# Side-chain requirements of an antibody interface with a PqqD family protein

The starting design is an antibody Fv that sits against a PqqD family protein from Xanthomonadales, chiefly through its CDR-H3 loop.

Target sequence: MTASATKITLASRVRPSASALIQPTGDEAIVLDITGERYYGLNEVGARLWALLISNPLLEDAHHRLLDEYTVTASDLERDLITIVDHLAEAGLVSVD

Starting design: VH: QVQLVQSGAEVKKPGSSVKVSCKASGGTLRNLIISWVRQAPGQGLEWMGWIIPIFGLTNYAQKFQGRVIITADESSNTAYMELNSLKSEDTAVYYCAKIPFVNYKFFRDLGPFYFDIWGQGTMVTVSS VL: DIVLTQTPLSLPVSLGDQASISCRSSQSSLDRRRRFYLHWYLQKPGQSPKLLIYKASNRASGVPDRFSGSGSGTDFTLKISRVEAEDLGVYFCSQNRGISSYTFGAGTKLELK

Predicted complex (target, then binder):
Amino acid sequence: MTASATKITLASRVRPSASALIQPTGDEAIVLDITGERYYGLNEVGARLWALLISNPLLEDAHHRLLDEYTVTASDLERDLITIVDHLAEAGLVSVD
Amino acid sequence: QVQLVQSGAEVKKPGSSVKVSCKASGGTLRNLIISWVRQAPGQGLEWMGWIIPIFGLTNYAQKFQGRVIITADESSNTAYMELNSLKSEDTAVYYCAKIPFVNYKFFRDLGPFYFDIWGQGTMVTVSS
Amino acid sequence: DIVLTQTPLSLPVSLGDQASISCRSSQSSLDRRRRFYLHWYLQKPGQSPKLLIYKASNRASGVPDRFSGSGSGTDFTLKISRVEAEDLGVYFCSQNRGISSYTFGAGTKLELK
């Protein structure tokens, strides 16, 4: 077991790691994990989520902003955000509290 | 399933250049990560570099920096490796290989950078 | 600078034997700041390499279960429970540390006695 399970909800605060450098490329982005020397790709929505979390770590606020910007149901987006944050946390790209 | 088919064997003189092609089928090149690895006769494997076409990003092994150019042509679904200023020690079989990545809805993990599908190899002989 | 040392360099076997190939790294794979992943490839005579095992212990698609990989830290092992003729060739261990460091062991030739 690497880390204790963190239950992610819209009430969670999600902070991009200081060791993760983002480079925009068009509407998408590349993230370099300096510590792990690994690359990750973010599509347009993922890059937008990252930018929102930089300015405000409350996942509920990012959820609200993305609902205004994209055609998606609130429940589908909530599920998607929880899933991607879980993956980002497992990769060490974000911290969740 | 992705397949990688490479161009045929080449015989080159010292000081010249070679450009090896790697055509993808069963997948769109833009959605692949392509790496190049060579093997001199009777020797082990040596990584040369990779390209991530969707981001236009390349990375070259230090030994080949300045001599190798890796490109991708989406219209022909083909990646290329060009090696310049050839020497006899560049005689080798040159392989292209695919690096897998994990796709999530908004996020791609572009590691762990192992080579899961390989082309058949291209023999390049450099002799005077 | 991760150096991979394979032993043995040549492994003569009879068909049906168990075979074991070692790959030792000069640095620990468990170092969180310098994490690397260890993989195994088989190159049969006249063919390109093929992935057998990734991330030390995961079999690639289509690889028979007689192949197994294990290890962490500095010591890694590939085992073949019962060698078949199609398993003959050269086995390479390989590591990657992020996007900038790819190295291969020198290879272990599995051949008939």
């Amino acid at each position: 077991m690497t880390a204790s399970a963190t239950k992610i909800t819209l009430a969670s605060r999600v902070r991009p790691s200081a060791s993760a450098l983002i480079q925009p490329t068009g509407d998408e982005a590349i993230v370099l994990d300096i510590t792990g020397e690994r690359y990750y790709g973010l599509n347009e929505v993922g890059a937008r989520l990252w930018a929102l979390l930089i300015s405000n770590p409350l996942l509920e606020d990012a959820h609200h902003r993305l609902l205004d910007e994209y055609t998606v149901t609130a429940s589908d987006l909530e599920r998607d955000l929880i899933t991607i944050v879980d993956h980002l946390a497992e990769a060490g790209l974000v911290s969740v509290d | 399933q992705v397949q990688l088919v490479q161009s045929g064997a080449e015989v080159k003189k010292p000081g010249s250049s070679v450009k090896v092609s790697c055509k993808a089928s069963g997948g769109t090149l833009r959605n692949l990560i392509i790496s190049w690895v060579r093997q001199a006769p009777g020797q082990g494997l040596e990584w040369m570099g990779w390209i991530i076409p969707i981001f236009g990003l390349t990375n070259y092994a230090q030994k080949f920096q300045g001599r190798v150019i890796i490109t991708a042509d989406e219209s022909s679904n083909t990646a290329y490796m060009e090696l310049n200023s050839l020497k006899s020690e560049d005689t080798a079989v040159y392989y292209c290989a695919k690096i897998p990545f994990v796709n999530y809805k908004f996020f791609r993990d572009l590691g762990p950078f192992y080579f899961d599908i390989w082309g058949q190899g291209t023999m390049v002989t450099v002799s005077s | 600078d991760i150096v991979l040392t394979q032993t043995p360099l040549s492994l003569p076997v009879s068909l049906g034997d168990q075979a074991s190939i070692s790959c030792r790294s000069s640095q620990s794979s468990l170092d969180r700041r310098r994490r690397f992943y260890l993989h195994w490839y088989l190159q049969k005579p006249g063919q390109s390499p093929k992935l057998l095992i990734y991330k030390a212990s995961n079999r690639a698609s289509g690889v028979p279960d007689r192949f197994s990989g294990s290890g962490s830290g500095t010591d890694f092992t590939l085992k073949i429970s019962r060698v078949e003729a199609e398993d003959l060739g050269v086995y390479f261990c390989s590591q990657n540390r992020g996007i900038s460091s790819y190295t291969f062991g020198a290879g272990t030739k599995l051949e008939l006695k």

Numbering is sequential along each chain, not by an antibody scheme. All structures and outcomes described here are computed predictions, and real binding may differ.

In CDR-H3, heavy-chain F106, R108 and L110 form backbone hydrogen bonds with target N43, G41 and Y39, along a strand and the loop following it. Heavy-chain F107 lies between this strand and a helix bearing target I84, H87 and L88, while heavy-chain K105 and D109 form salt bridges with target D80 and R38. CDR-H2 and CDR-L3 add flanking contacts. This design is the first running best, and each new design is built on, and compared with, the running best of the moment.

## 1. Heavy-chain Y104->L

Heavy-chain Y104->L presumably makes the binder inferior to the running best. The CDR-H3 tyrosine rests against target H87, whereas the leucine form has no reliable pose. A branched aliphatic group may be a poor substitute for tyrosine beside the histidine ring.

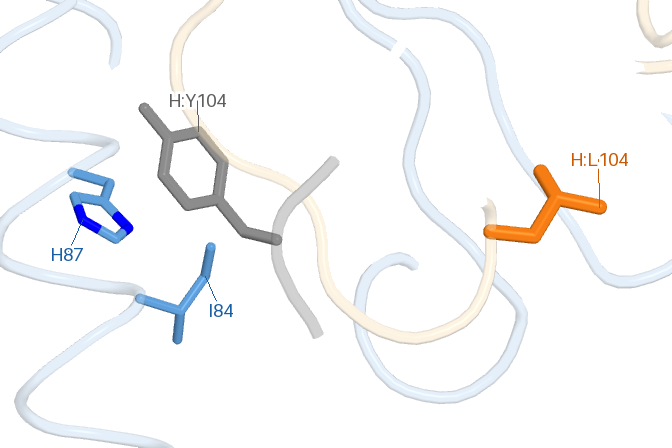
Heavy-chain Y104->L, overlaid on the earlier pose near target I84 and H87, with the old side chain gray, the new one orange and target residues blue. Dashes in these pictures mark polar contacts in a single prediction; only those that persist from model to model count as bonds in the text.

## 2. Heavy-chain F55->V + F107->Y + light-chain R32->F

Given heavy-chain F55->V + F107->Y + light-chain R32->F, predicted binding drops. Heavy-chain F55 covers target T25, I30 and G41, heavy-chain F107 occupies a largely nonpolar pocket, and light-chain R32 grazes target T35. The variant's placement is uncertain. Lost coverage or a buried hydroxyl could be responsible, but the edits cannot be separated.

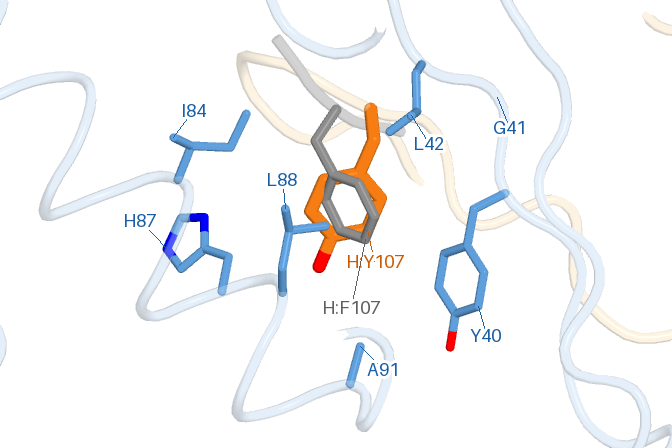
Heavy-chain F107->Y among target Y40, L42, I84, H87 and L88.

## 3. Heavy-chain T28->S + P100->H + F113->L

Carrying heavy-chain T28->S + P100->H + F113->L, the binder is expected to bind worse than the running best. None of the original residues, one in CDR-H1 and the others in CDR-H3, touches the target steadily, and the variant docks unreliably. Contacts offer no explanation, though the proline and phenylalanine may support the loop's shape.

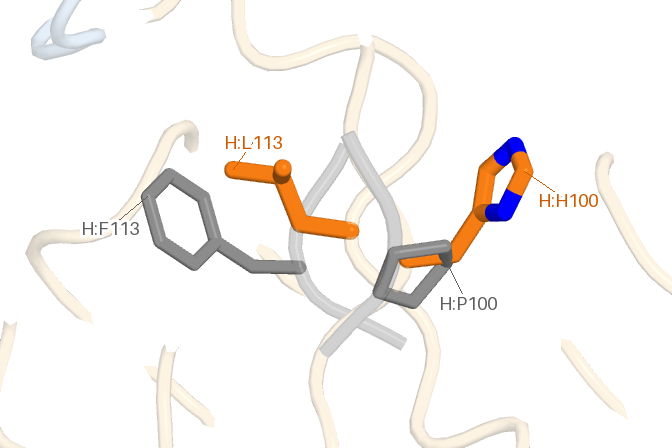
Heavy-chain F113->L + P100->H, overlaid on the earlier pose, with no target residue close enough to draw.

## 4. Heavy-chain L57->F + L110->Y

In the model, heavy-chain L57->F + L110->Y renders the binder far stickier toward the target. In CDR-H2, heavy-chain F57 meets target Y39 as the leucine did, now ring against ring. Heavy-chain Y110 keeps the backbone bond to target Y39 and extends its packing from Y39 and Y40 to G41, while heavy-chain P112 reaches target R38. Broader aromatic surfaces plausibly suit this strand, although neither edit can be credited alone. Both enter the running best.

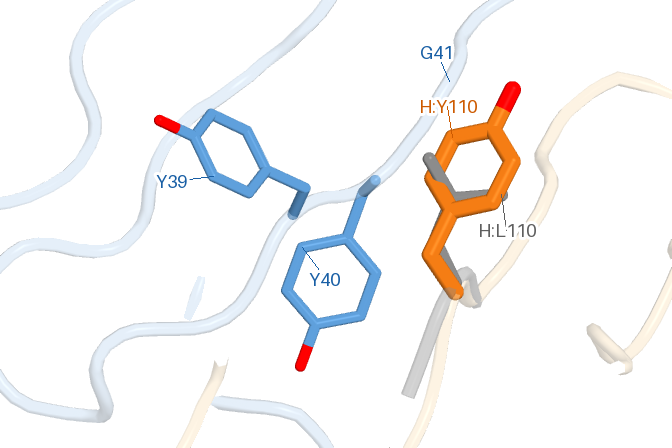
Heavy-chain L110->Y beside target Y39, Y40 and G41.

## 5. Heavy-chain F55->H + Y110->L + light-chain I99->K

Heavy-chain F55->H + Y110->L + light-chain I99->K yields a predicted tighter binder. Heavy-chain H55 remains against target T25 and I30 and adds a hydrogen bond to T25, which phenylalanine cannot make. The restored heavy-chain L110 keeps its backbone bond, while light-chain K99 only brushes target Y39, against which the isoleucine packed. Heavy-chain F57 gains target I30, and heavy-chain P112 leaves target R38. Credit cannot be divided here, and all three edits are carried forward.

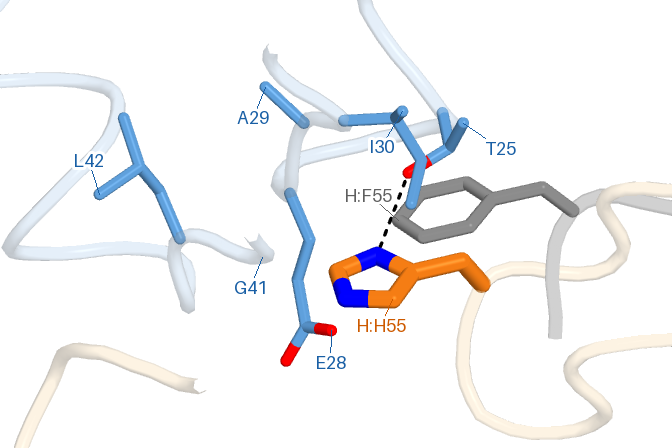
Heavy-chain F55->H near target T25, E28, I30 and G41.

## 6. Heavy-chain R108->L + light-chain R32->D + R97->K

The heavy-chain R108->L + light-chain R32->D + R97->K form is predicted to perform far worse than the running best. Heavy-chain R108 now forms a salt bridge with target E28, light-chain R97 lies against target E37, and light-chain R32 is peripheral. No dependable pose emerges. Leucine cannot keep the salt bridge, a plausible cost, but the light-chain edits may also contribute.

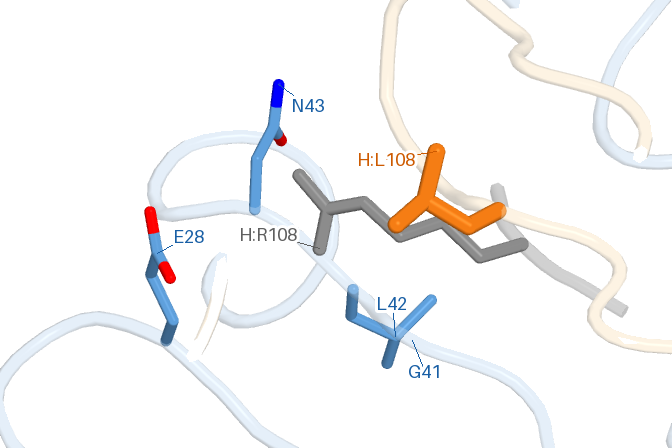
Heavy-chain R108->L near target E28, G41 and N43.

## 7. Light-chain R32->Y

Light-chain R32->Y presumably makes the binder far inferior to the running best. Both side chains merely skim target T35 from CDR-L1. Elsewhere, heavy-chain G111 loses a backbone hydrogen bond to target R38. The local contacts do not explain so large an effect.

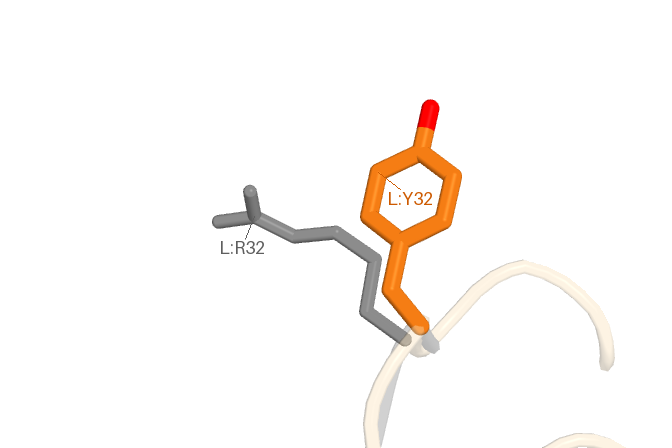
Light-chain R32->Y, with the old binder overlaid on the new pose and no target residue close enough to draw.

## 8. Light-chain S29->L

Given light-chain S29->L, predicted binding rises. Neither side chain at this CDR-L1 position contacts the target steadily. Heavy-chain G111, however, trades its bond to target R38 for a backbone-to-backbone bond with Y39, and light-chain R35 settles against target R38 despite their like charges. The benefit is probably indirect, perhaps through better strand pairing. Light-chain L29 joins the running best.

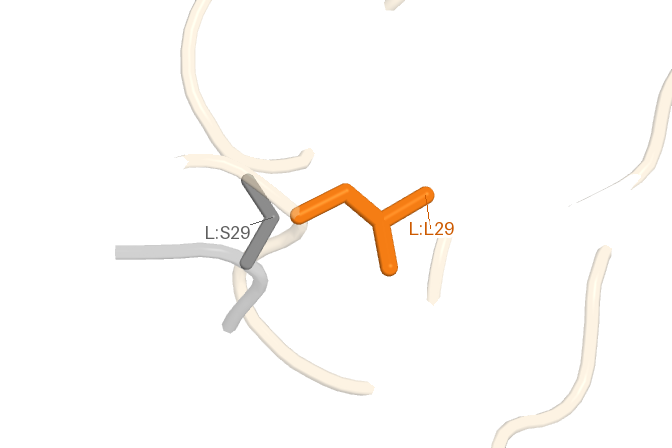
Light-chain S29->L, with no target residue close enough to draw.

## 9. Heavy-chain W50->Y + L110->F + G111->M

Carrying heavy-chain W50->Y + L110->F + G111->M, the binder is expected to bind far worse. All three original residues engage target Y39, the CDR-H2 tryptophan by packing and the others through backbone bonds. The variant cannot be placed with confidence. Because heavy-chain position 110 accepted tyrosine earlier, the smaller ring at 50 or the loss of glycine's flexibility seems the likelier cause, though neither is isolated.

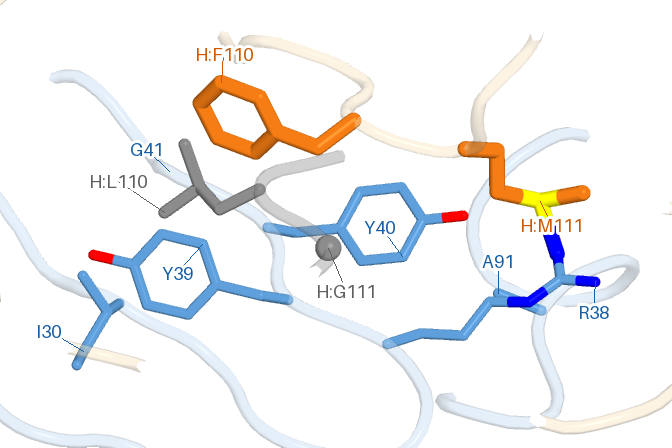
Heavy-chain L110->F + G111->M beside target R38, Y39, Y40 and G41.

## 10. Heavy-chain F106->L

In the model, heavy-chain F106->L renders the binder much less sticky toward the target. Leucine preserves the backbone bond to target N43 and contact with V45, D80 and I84, but no longer packs against N43. Heavy-chain F107 gains target L42, while light-chain R35 leaves target R38. The site appears to need the breadth of a ring to span loop and helices.

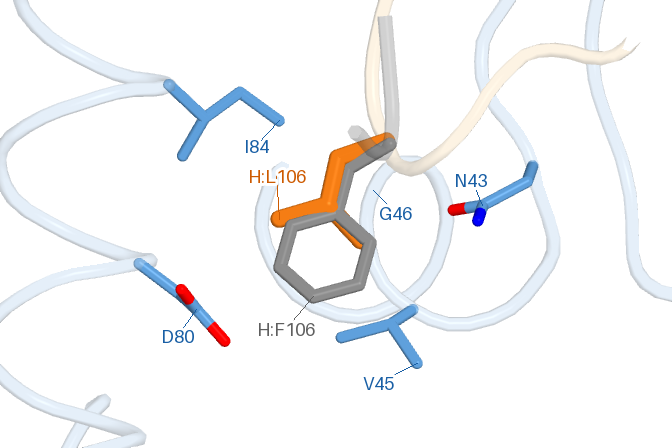
Heavy-chain F106->L among target N43, V45, D80 and I84.

## 11. Heavy-chain F106->L + F107->Q

Heavy-chain F106->L + F107->Q yields a predicted far looser binder. Heavy-chain F107 nests among target Y40, I84, H87, L88 and L93, and the double variant has no trustworthy pose. A polar amide should suit that pocket poorly, but the leucine edit is already costly alone.

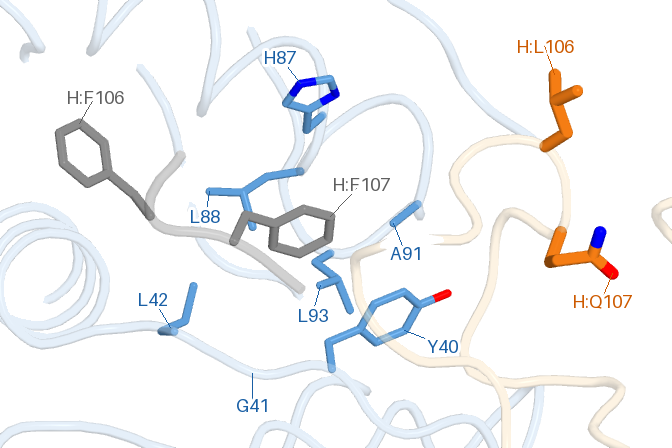
Heavy-chain F106->L + F107->Q, overlaid on the earlier pose near target Y40, H87, L88 and L93.

## 12. Heavy-chain D109->I

The heavy-chain D109->I form is predicted to perform far worse than the running best. The aspartate pairs with target R38 and rests on Y40, whereas the isoleucine form docks uncertainly. Losing the charge partner of R38 is the likely cause, and a branched side chain may also crowd the paired backbone.

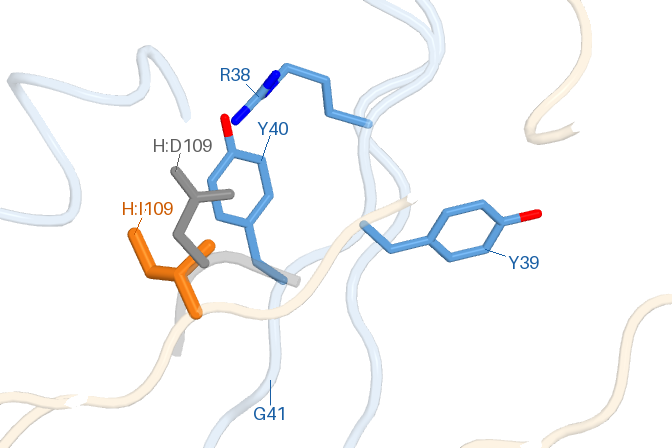
Heavy-chain D109->I, overlaid on the earlier pose beside target R38, Y39 and Y40.

## 13. Heavy-chain F106->L + light-chain R33->F

Heavy-chain F106->L + light-chain R33->F presumably makes the binder far inferior to the running best. Light-chain R33 lies just within reach of target E90, A91 and G92, and the variant's position is unresolved. A new ring in CDR-L1 evidently fails to compensate for the one removed beside target N43; its own effect is unknown.

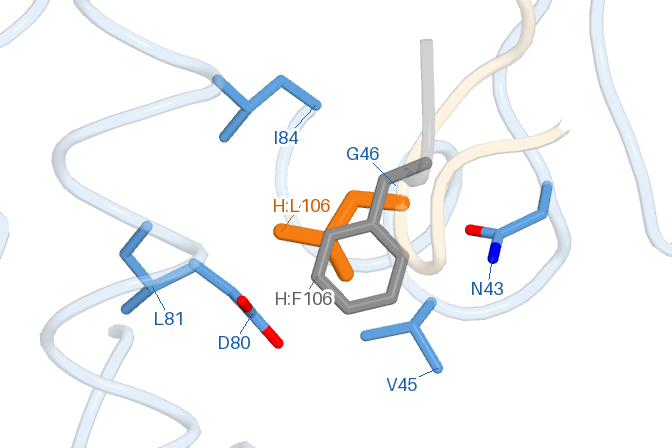
Heavy-chain F106->L near target N43, V45, D80 and I84.

## 14. Heavy-chain H55->F

Given heavy-chain H55->F, predicted binding drops. Phenylalanine keeps the histidine's packing and adds target A29, but forfeits the hydrogen bond to T25. Heavy-chain R108 also loses its salt bridge with target E28, although heavy-chain F113 gains target R38. This reversal isolates an edit from design 5 and suggests that a polar ring serves better here than extra nonpolar contact.

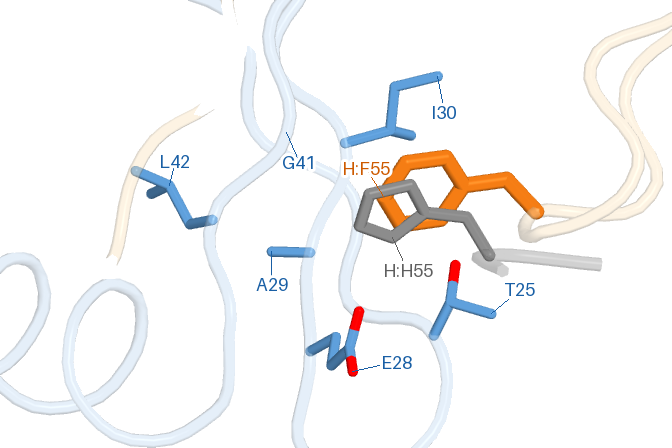
Heavy-chain H55->F near target T25, E28, A29 and I30.

## 15. Heavy-chain R108->A

Carrying heavy-chain R108->A, the binder is expected to bind far worse. The backbone bond to target G41 survives, and heavy-chain F107 gains target L42, but the salt bridge with target E28 and the packing on G41 disappear. The arginine's length and charge therefore seem to matter, consistent with design 6.

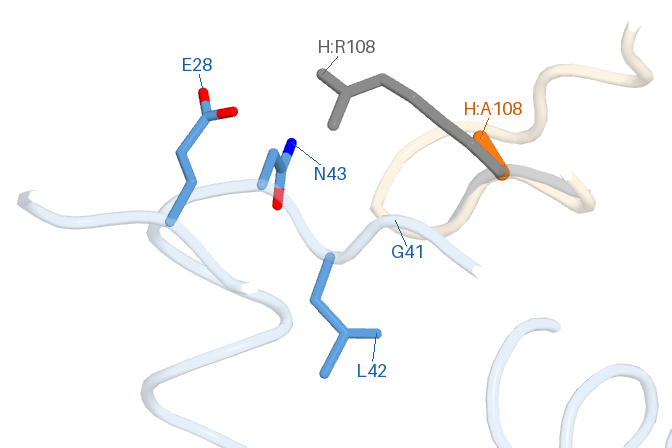
Heavy-chain R108->A near target E28, G41 and N43.

## 16. Heavy-chain F107->N + L110->V + light-chain G98->Y

In the model, heavy-chain F107->N + L110->V + light-chain G98->Y renders the binder much less sticky. The edits put a small polar group at the nonpolar pocket, shorten the side chain over target Y39 and Y40, and add bulk where glycine grazes target E37. Without a credible pose, any of them could be responsible.

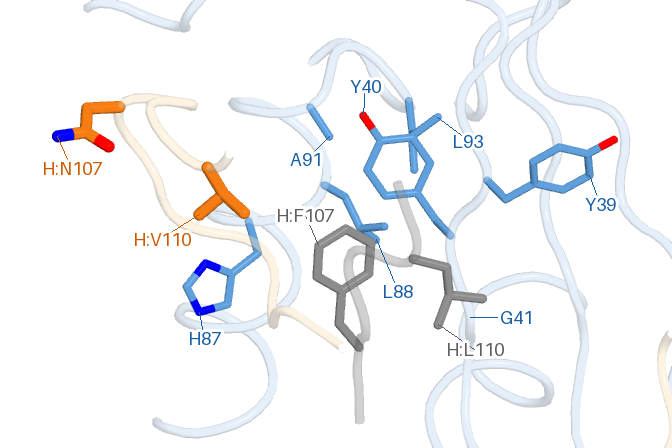
Heavy-chain F107->N + L110->V, overlaid on the earlier pose near target Y39, Y40, H87 and L88.

## 17. Heavy-chain Y104->F

Heavy-chain Y104->F yields a predicted looser binder. The ring still meets target H87. Heavy-chain F113 gains target R38, and at target E37 a salt bridge from light-chain R97 replaces a backbone bond from light-chain K99. Taken with design 1, this suggests that the hydroxyl matters, although no contact shows why.

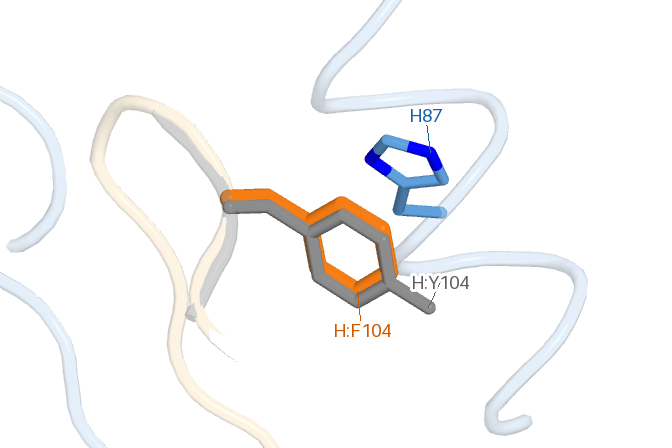
Heavy-chain Y104->F beside target H87.

## 18. Heavy-chain R30->W + D109->G + light-chain R35->L

The heavy-chain R30->W + D109->G + light-chain R35->L form is predicted to perform far worse than the running best. Heavy-chain R30, in CDR-H1, and D109 form salt bridges with target E28 and R38, while light-chain R35 leans on R38. The variant finds no convincing pose. Neither bridge can survive these edits, which probably outweighs any relief of repulsion between the arginines.

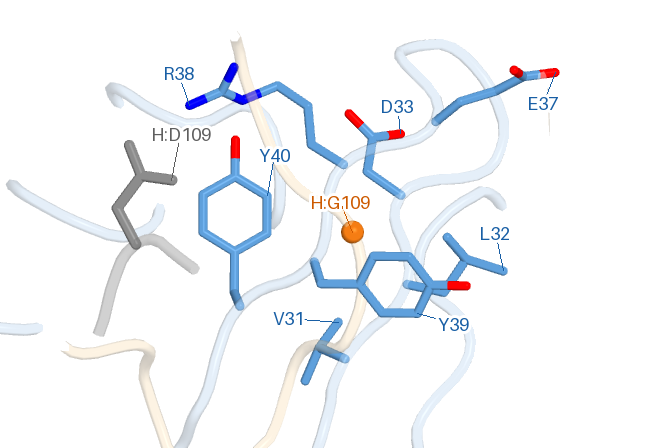
Heavy-chain D109->G, overlaid on the earlier pose near target E37, R38, Y39 and Y40.

## The resulting design

The overall best is design 8, which differs from the start by heavy-chain F55->H + L57->F + light-chain S29->L + I99->K. Its interface is modelled with confidence, and its predicted binding is far better than that of the starting design.

Final design: VH: QVQLVQSGAEVKKPGSSVKVSCKASGGTLRNLIISWVRQAPGQGLEWMGWIIPIHGFTNYAQKFQGRVIITADESSNTAYMELNSLKSEDTAVYYCAKIPFVNYKFFRDLGPFYFDIWGQGTMVTVSS VL: DIVLTQTPLSLPVSLGDQASISCRSSQSLLDRRRRFYLHWYLQKPGQSPKLLIYKASNRASGVPDRFSGSGSGTDFTLKISRVEAEDLGVYFCSQNRGKSSYTFGAGTKLELK

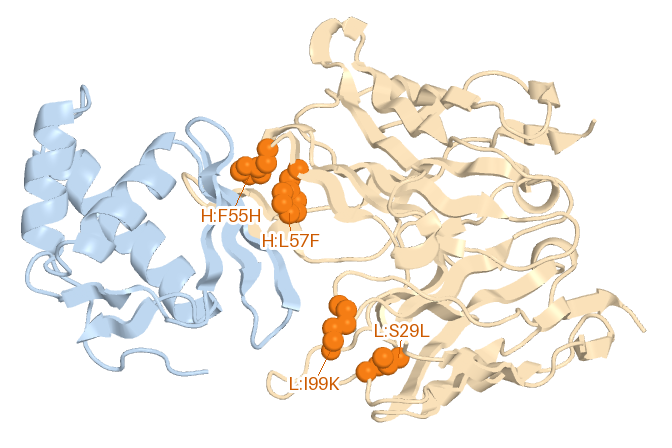
The whole final complex, with the target pale blue, the binder pale orange and side chains that differ from the start as orange spheres.

## What the target wants from a binder

The predictions favor a CDR-H3 whose backbone pairs with target Y39, G41 and N43, anchored by phenylalanines at heavy-chain 106 and 107. The first spans target N43, V45 and I84. The second fills the pocket around target Y40 and L88, although it is never edited alone. Charges should be complementary, with heavy-chain R108 facing target E28 and heavy-chain D109 facing target R38. Heavy-chain R30 and K105 add salt bridges to target E28 and D80 whose individual worth is untested.

Around this core, the predictions favor tyrosine at heavy-chain 104 beside target H87 and histidine at heavy-chain 55 to bond with target T25. Aromatic residues at heavy-chain 50 and 57 flank target Y39 in the best design, and both leucine and tyrosine at heavy-chain 110 appear in improved designs. Light-chain L29 and R32 are preferred despite little or no direct contact.

The changes to avoid, by the same predictions, are shrinking the aromatic anchors or making them polar, removing the charges at heavy-chain 108 and 109, and treating loop residues as free to vary merely because they hardly touch the target.